# Reshaping a nanobody against a bacterial head-tail adaptor protein

The starting design is a 122-residue nanobody that sits against the strands and loops of a bacterial head-tail adaptor protein.

Target: MYYLRPGNLYKDFVIEPLMAEKSTTGRAATKYDTESRQLLRGVLSDASPEVIERFSQNAHPVTHQIVQRGKPKAKDGDRLILENRAYYVEGVDPLGNLGLYTLYYVQQREDTHNGN

Starting nanobody: QVQLVESGGGLVQAGGSLRLSCAASGLTLSKVISGWFRQAPGKEREFVAAILPTGVKLYADSVKGRFTISRDNSKNTQYLQMNSLKPEDTAVYYCAATYILGEFEPEDYDYWGQGTQVTVSS

Modelled complex:
């Protein structure tokens, strides 16, 4: 489904929206909609030193930023999948209220098979 | 009238450094996508780096880790710090700007400088 575009900085991220299912025991389970197939076309960059410092004392440190054209397609808590890598959305900045672009602050995590 | 004026090009030995400047008038660099392209002899103009209004910085793979783009909003000037220069970096470097986020191709940029020559000798 997804393919690289020659000479282009943009990547196609699959949006997996955060979904929550609560069990009858009250334990909340974090679940993502892996059937979404919605795409976010964005440019991935390393987080700037200022962004890293801004999030350094949070429970979820930011590792990267993603720039998307237009209004937000993903929200806080969603994850964005590029090949075998997951980028968890820790913040969304819908810069330029004229709909010019959106900045995502994201954390890259290893394969979730390892329990993280 | 929009003007982009590059400076700082020249001759440098491989492994050396140069800092390019692009002073803008007629537009505010903090409100645009601005950056650098380069064109080597016999080749097409290629993307080097961009800085967005937000301060997000983007680089071509060939220069990542060696070049740093920056912007001084008080001087309405952007810079390209070029370290660890290689002969392959020899080109005319162009400052460019646009208001609309596109594909980072030359056709996406509305405003261009005249270019400054960078020559890296072995």
């Amino acid at each position: 489904m997804y393919y690289l575009r020659p000479g282009n900085l943009y990547k196609d991220f699959v949006i997996e929206p955060l979904m929550a299912e609560k069990s009858t025991t009250g334990r909340a389970a974090t679940k993502y909609d892996t059937e979404s197939r919605q795409l976010l076309r964005g440019v991935l960059s390393d987080a700037s030193p200022e962004v890293i410092e801004r999030f350094s004392q949070n429970a979820h440190p930011v590792t990267h930023q993603i720039v998307q054209r237009g209004k937000p397609k993903a929200k806080d808590g969603d994850r964005l999948i590029l090949e075998n890598r997951a980028y968890y959305v820790e913040g969304v900045d819908p810069l330029g209220n004229l709909g010019l672009y959106t900045l995502y602050y994201v954390q890259q995590r290893e394969d979730t098979h390892n329990g993280n | 009238q929009v003007q982009l004026v590059e400076s700082g090009g020249g001759l440098v030995q491989a492994g050396g450094s140069l800092r390019l400047s692009c002073a803008a008038s007629g537009l505010t660099l903090s409100k645009v996508i601005s950056g650098w392209f380069r064109q080597a002899p016999g080749k097409e103009r290629e993307f080097v780096a961009a800085i967005l209004p937000t301060g997000v910085k983007l680089y071509a793979d060939s220069v990542k880790g060696r070049f740093t783009i920056s912007r001084d909003n008080s001087k309405n000037t952007q810079y390209l710090q070029m370290n660890s220069l290689k002969p392959e970096d020899t080109a005319v470097y162009y400052c460019a700007a646009t208001y609309i986020l596109g594909e980072f191709e030359p056709e996406d940029y509305d405003y261009w400088g005249q270019g400054t020559q960078v020559t890296v000798s072995s």

Residues are numbered sequentially along each chain, with no antibody numbering scheme. The binder's CDR2 lays L52, T54, V56 and L58 across a hydrophobic patch formed by the target's L9, V43, V67, L95 and L103, and framework F47 also meets L9. In CDR3, L101, G102, E103 and F104 engage the target's L9, Y10, R41, R69 and Y101.

All structures and binding changes here come from a model's prediction of each variant's interface, and none is measured. Each trial applies swaps to the working design, the best one so far.

## Trial 1: L101->Y

What happens when CDR3's L101 becomes tyrosine? The design ranks far worse. The leucine lies against the target's R69 and Y101, and its backbone hydrogen-bonds to R69. With tyrosine the model finds no reliable pose, which suggests that the long, rigid ring does not fit there.

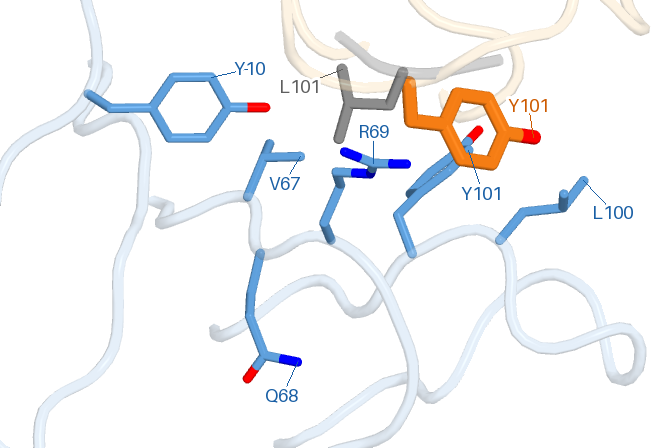
L101->Y laid onto the earlier pose near target R69 and Y101, with the old side chain gray, the new one orange and target residues blue. Only one of the repeated predictions is pictured each time, with dashes for its possible hydrogen bonds; the text counts only contacts that most of the models share.

## Trial 2: L58->F, I100->V, E105->R

How do L58->F in CDR2 and I100->V and E105->R in CDR3 fare together? They are predicted to weaken binding, and the pose becomes uncertain. Only L58 has steady contacts beforehand, with the target's L9 and V43. Phenylalanine may crowd that spot, but the other swaps could also be responsible.

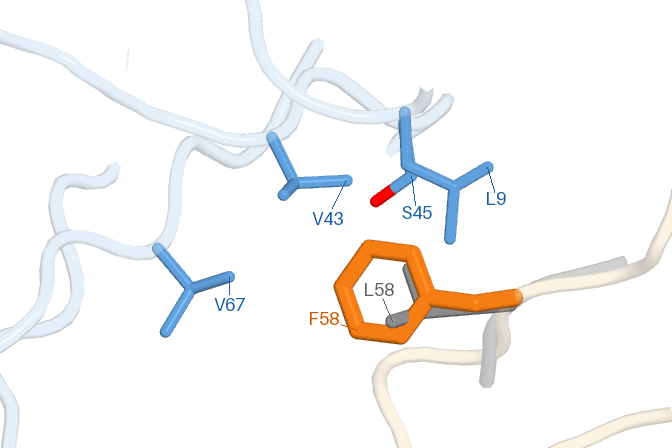
L58->F beside target L9, V43, S45 and V67.

## Trial 3: V56->H

Does histidine suit CDR2 position 56? It ranks about level, so the working design keeps valine, which rests on the target's V67 and L103. Histidine retains L103, lies against Q65 and hydrogen-bonds to S45 and Q65. Meanwhile the binder's L52 loses V67, and L58 trades L9 for V67. The gains and losses seem to cancel.

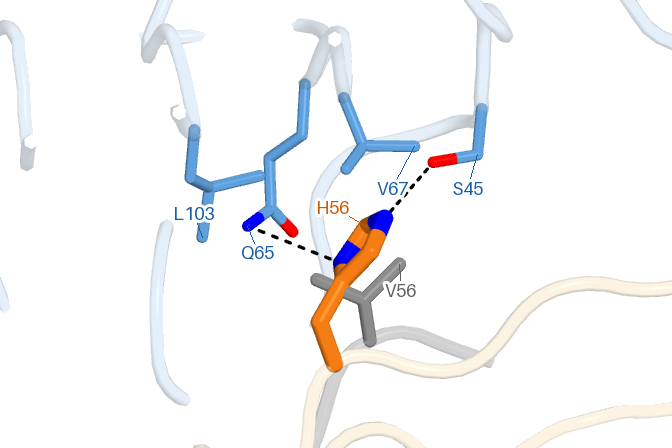
V56->H among target S45, Q65, V67 and L103.

## Trial 4: L58->D

Can aspartate stand in for the binder's L58? Predicted binding weakens sharply, and no dependable pose remains. Leucine covers the target's nonpolar L9 and V43, where a short, charged side chain would probably lose water without finding a partner.

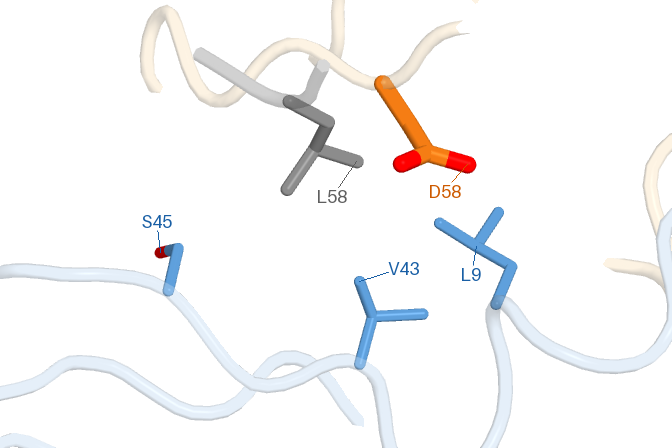
L58->D near target L9, V43 and S45.

## Trial 5: G102->M

What does methionine do in place of CDR3's G102? It ranks much worse. The glycine's backbone hydrogen-bonds to the target's Y10, whereas the variant cannot be placed with confidence. Glycine permits backbone angles that other residues resist, and this loop may depend on them.

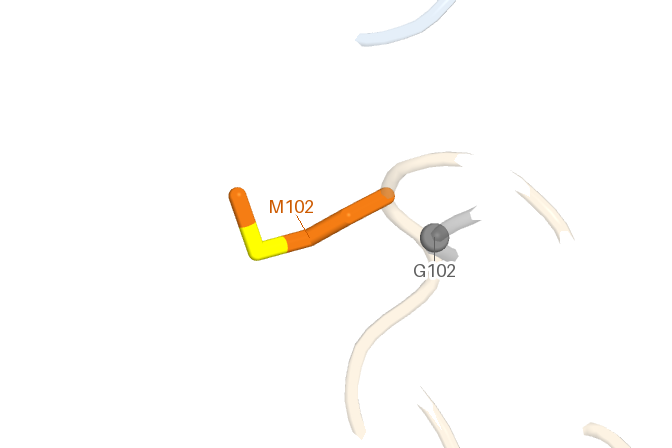
G102->M in close-up, with no target residue near enough to draw.

## Trial 6: L58->H

What about histidine at binder position 58? This is predicted to weaken binding greatly, leaving the pose in doubt. Histidine is usually neutral, so the charge of aspartate is unlikely to be the whole story. The target's L9 and V43 appear to favor a nonpolar neighbor.

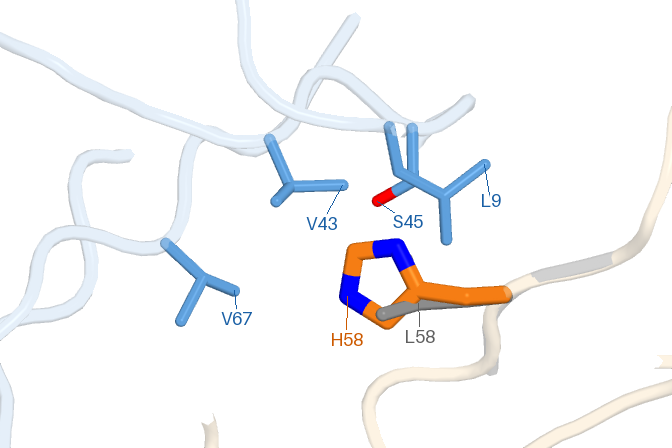
L58->H laid onto the earlier pose by target L9, V43, S45 and V67.

## Trial 7: T54->V

What follows from turning CDR2's T54 into valine? The design ranks better and becomes the working design. Threonine touches the target's L95 and L103, while valine touches only L95. Elsewhere, the binder's K57 gains a backbone hydrogen bond to S45, and L58 loses L9. Replacing a hydroxyl with a methyl plausibly suits the leucine next door, though the small rearrangement may matter too.

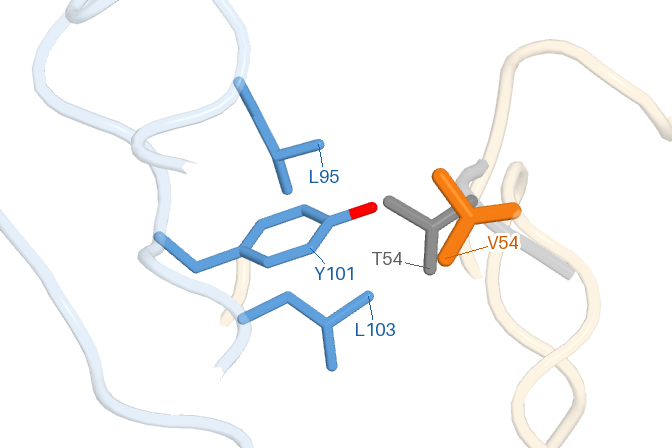
T54->V near target L95, Y101 and L103.

## Trial 8: L52->V, L58->F, G102->D

How does the binder take L52->V, L58->F and G102->D at once? It ranks far worse, with no trustworthy pose. In the working design, L52 meets the target's V67 and Y101, L58 meets V43, and G102 bonds to Y10. Losing the glycine is a likely contributor, given trial 5, but the effects cannot be separated.

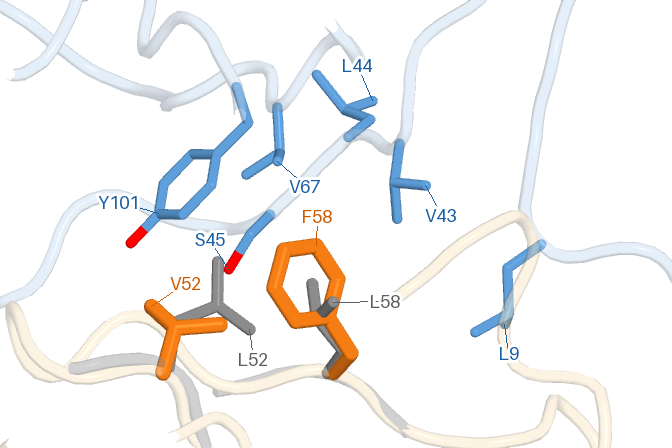
L58->F and L52->V laid onto the earlier pose near target V43, V67 and Y101.

## Trial 9: K57->D, Y99->P, I100->R

What comes of K57->D in CDR2 with Y99->P and I100->R in CDR3? The model expects much weaker binding and cannot settle on a pose. Beforehand, K57 bonds to the target's S45 through its backbone, while Y99 and I100 only graze the target's L100. These light contacts explain little, though proline could distort CDR3.

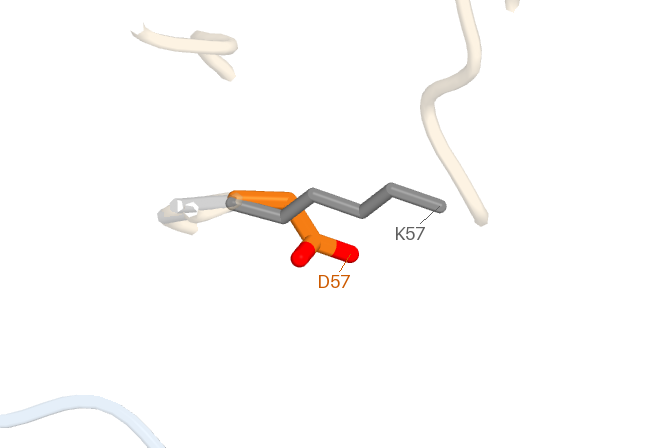
K57->D laid onto the earlier pose, with no target residue close enough to show.

## Trial 10: V54->F, L58->F, G102->Q

Where do V54->F, L58->F and G102->Q leave the binder? It ranks much worse, and its placement is unreliable. The original residues contact the target's L95, V43 and Y10, respectively. Every swap adds bulk, so crowding or loop strain is plausible, though none can be singled out.

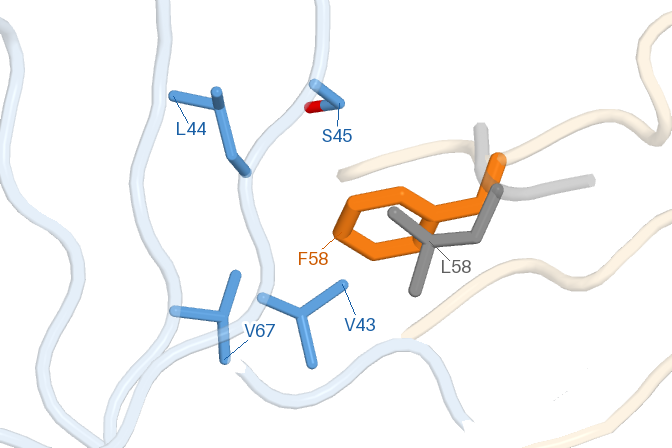
L58->F next to target V43, L44, S45 and V67.

## Trial 11: L101->T, G102->H, E103->H

Can CDR3 accommodate L101->T, G102->H and E103->H together? Predicted binding falls steeply, and no convincing pose emerges. This stretch normally makes backbone hydrogen bonds to the target's R69 and Y10, with E103 forming salt bridges to R41 and R69. The swaps remove the leucine, the glycine and the negative charge, and any of these losses could matter.

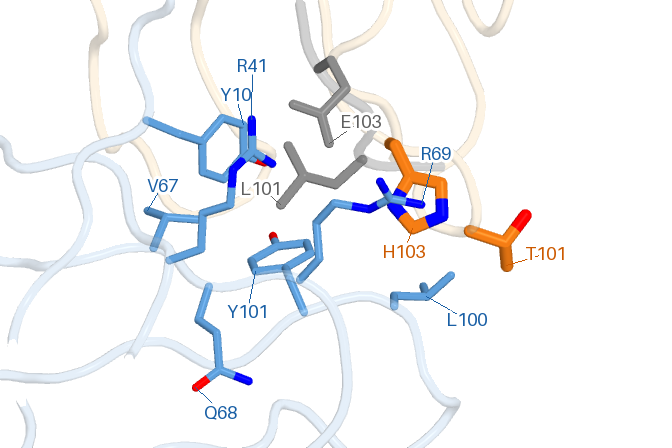
L101->T and E103->H laid onto the earlier pose near target Y10, R41, R69 and Y101.

## Trial 12: P53->D

What does aspartate do in place of CDR2's P53? It is predicted to strengthen binding and joins the working design. Proline only brushes the target's Y101. Aspartate lies against that tyrosine and hydrogen-bonds both to it and to the backbone of N97. Unlike at position 58, the carboxylate finds polar partners, which probably accounts for the gain.

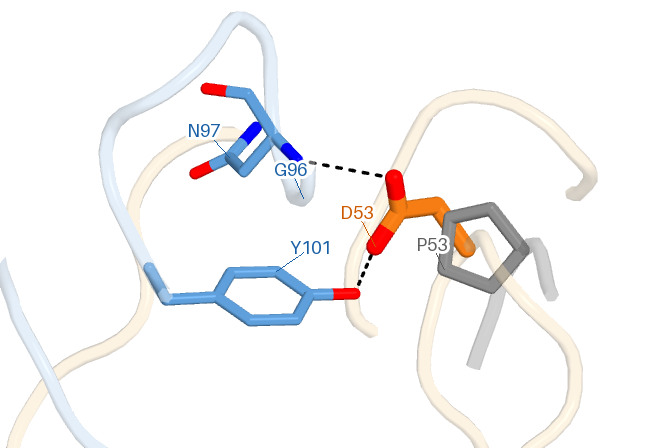
P53->D beside target G96, N97 and Y101.

## Trial 13: Y59->F, L101->A, E105->Y

What is the effect of Y59->F in CDR2 with L101->A and E105->Y in CDR3? The variant ranks far worse and has no secure pose. In the working design, Y59 skims the target's L9, L101 nestles against R69 and Y101, and E105 now forms a salt bridge with R5. Lost leucine contact and lost charge pairing are both candidate causes.

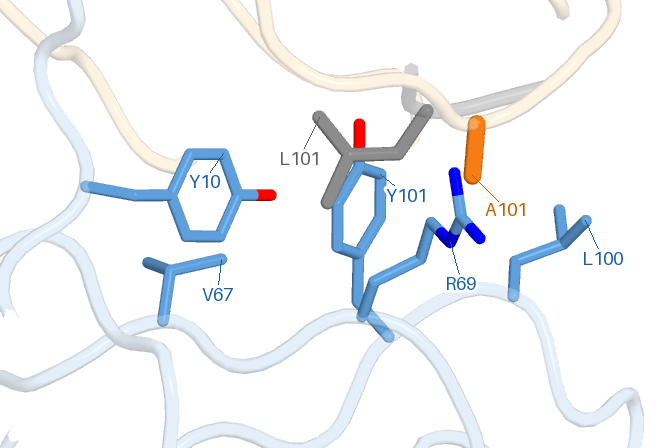
L101->A near target Y10, V67, R69, L100 and Y101.

## Trial 14: L52->F

How does phenylalanine compare with CDR2's L52? It ranks worse. Both side chains touch the target's V67 and Y101, so the contacts do not explain the drop. The flat ring may simply fit less comfortably.

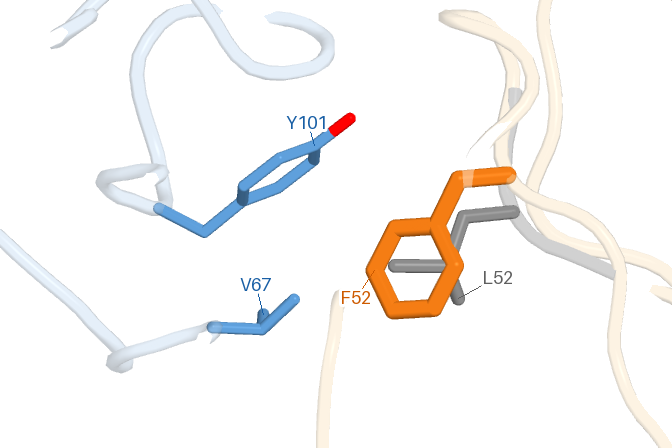
L52->F with target V67 and Y101.

## Trial 15: V56->H, L58->I, Y99->K

What do V56->H and L58->I in CDR2 do alongside Y99->K in CDR3? The set is predicted to strengthen binding, and all three enter the working design. H56 keeps valine's contact with the target's L103 and also rests against Q65, hydrogen-bonding to it. I58 stays on V43, and K99 preserves the backbone bond that Y99 by now makes to N97. The binder's K57 loses its bond to S45.

The Q65 contact is a tempting explanation, but V56->H alone makes little difference in trial 3, so the credit belongs to the combination.

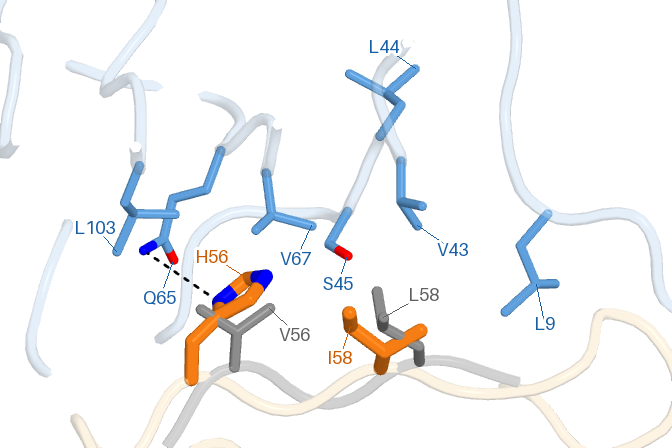
V56->H and L58->I near target V43, S45, Q65 and L103.

## Trial 16: G102->T

Is there room for threonine at the binder's G102? The design ranks far worse. The backbone bond to the target's Y10 survives, but D53 loses its bond to N97 and its close fit against Y101, and K99 also lets go of N97. A side chain here seems to disturb the interface well beyond its own position.

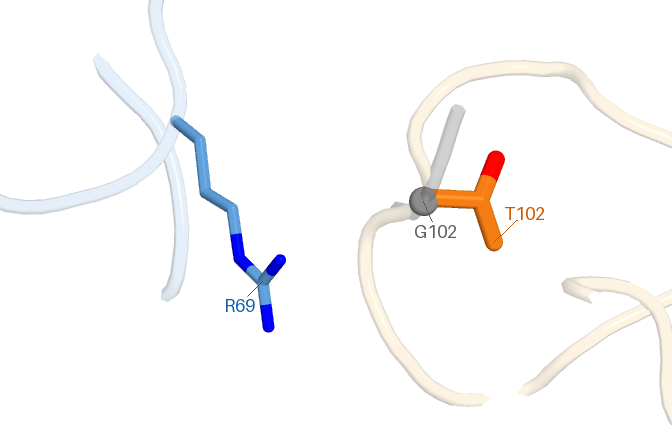
G102->T near target R69.

## Trial 17: L52->Q

Can glutamine replace the binder's L52? Binding is predicted to weaken greatly, and the pose is unresolved. The leucine now leans on the target's Y101, where a polar amide is probably a poor substitute. Since phenylalanine also ranks worse, both shape and nonpolar character appear to count.

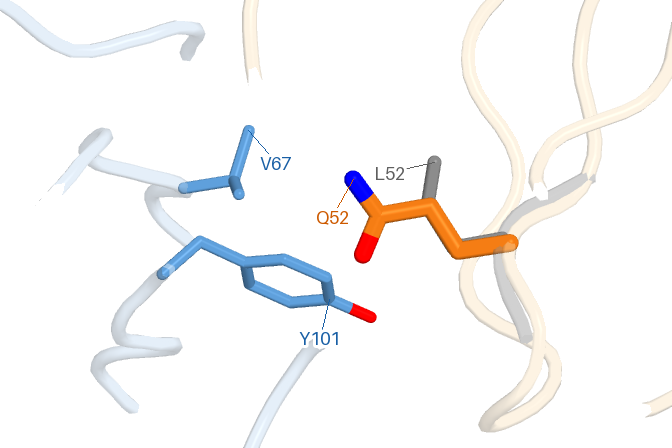
L52->Q laid onto the earlier pose by target V67 and Y101.

## Trial 18: F104->L

What happens when CDR3's F104 becomes leucine? It ranks much worse, with no firm pose. Phenylalanine spans the target's L9, Y10 and V43. Leucine is also hydrophobic, so the ring's size and flat face are probably what this site favors.

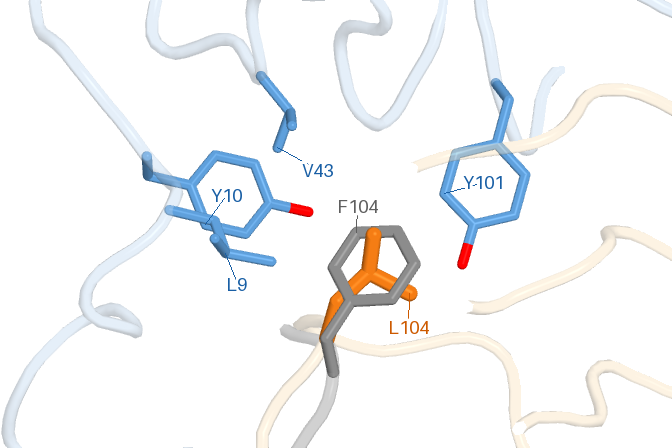
F104->L among target L9, Y10, V43 and Y101.

## The final design

The best design overall comes from trial 15 and carries P53->D, T54->V, V56->H, L58->I and Y99->K. It ranks far better than the start, and its interface is predicted with confidence.

Final nanobody: QVQLVESGGGLVQAGGSLRLSCAASGLTLSKVISGWFRQAPGKEREFVAAILDVGHKIYADSVKGRFTISRDNSKNTQYLQMNSLKPEDTAVYYCAATKILGEFEPEDYDYWGQGTQVTVSS

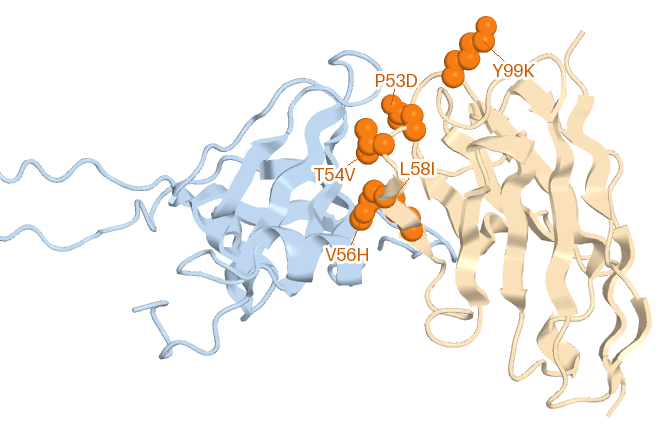
The whole final complex, with the target pale blue, the binder pale orange and side chains that differ from the start as orange spheres.

## What this target wants from a binder

The predictions favor keeping CDR3 positions 101 to 104 intact. That means leucine at 101 against the target's R69 and Y101, glycine at 102 bonding to Y10, and phenylalanine at 104 over L9, Y10 and V43. Glutamate at 103 pairs with R41 and R69, although it is never changed alone. Framework F47, untested, adds contact with L9.

In CDR2, they favor aliphatic side chains: leucine at 52 against the target's Y101, leucine or isoleucine at 58 on V43, and valine over threonine at 54, although V54 has no steady contact in the final model. Polar groups suit positions with partners in reach, most clearly aspartate at 53, which bonds to N97 and Y101. Histidine at 56 reaches Q65, but it improves the ranking only as part of a set with I58 and K99.

The swaps to avoid, on these predictions, are any replacement of G102, tyrosine at 101, leucine at 104, polar residues at 52 or 58, and phenylalanine at 52. Phenylalanine at 58 is also suspect, though it is only tried alongside other swaps.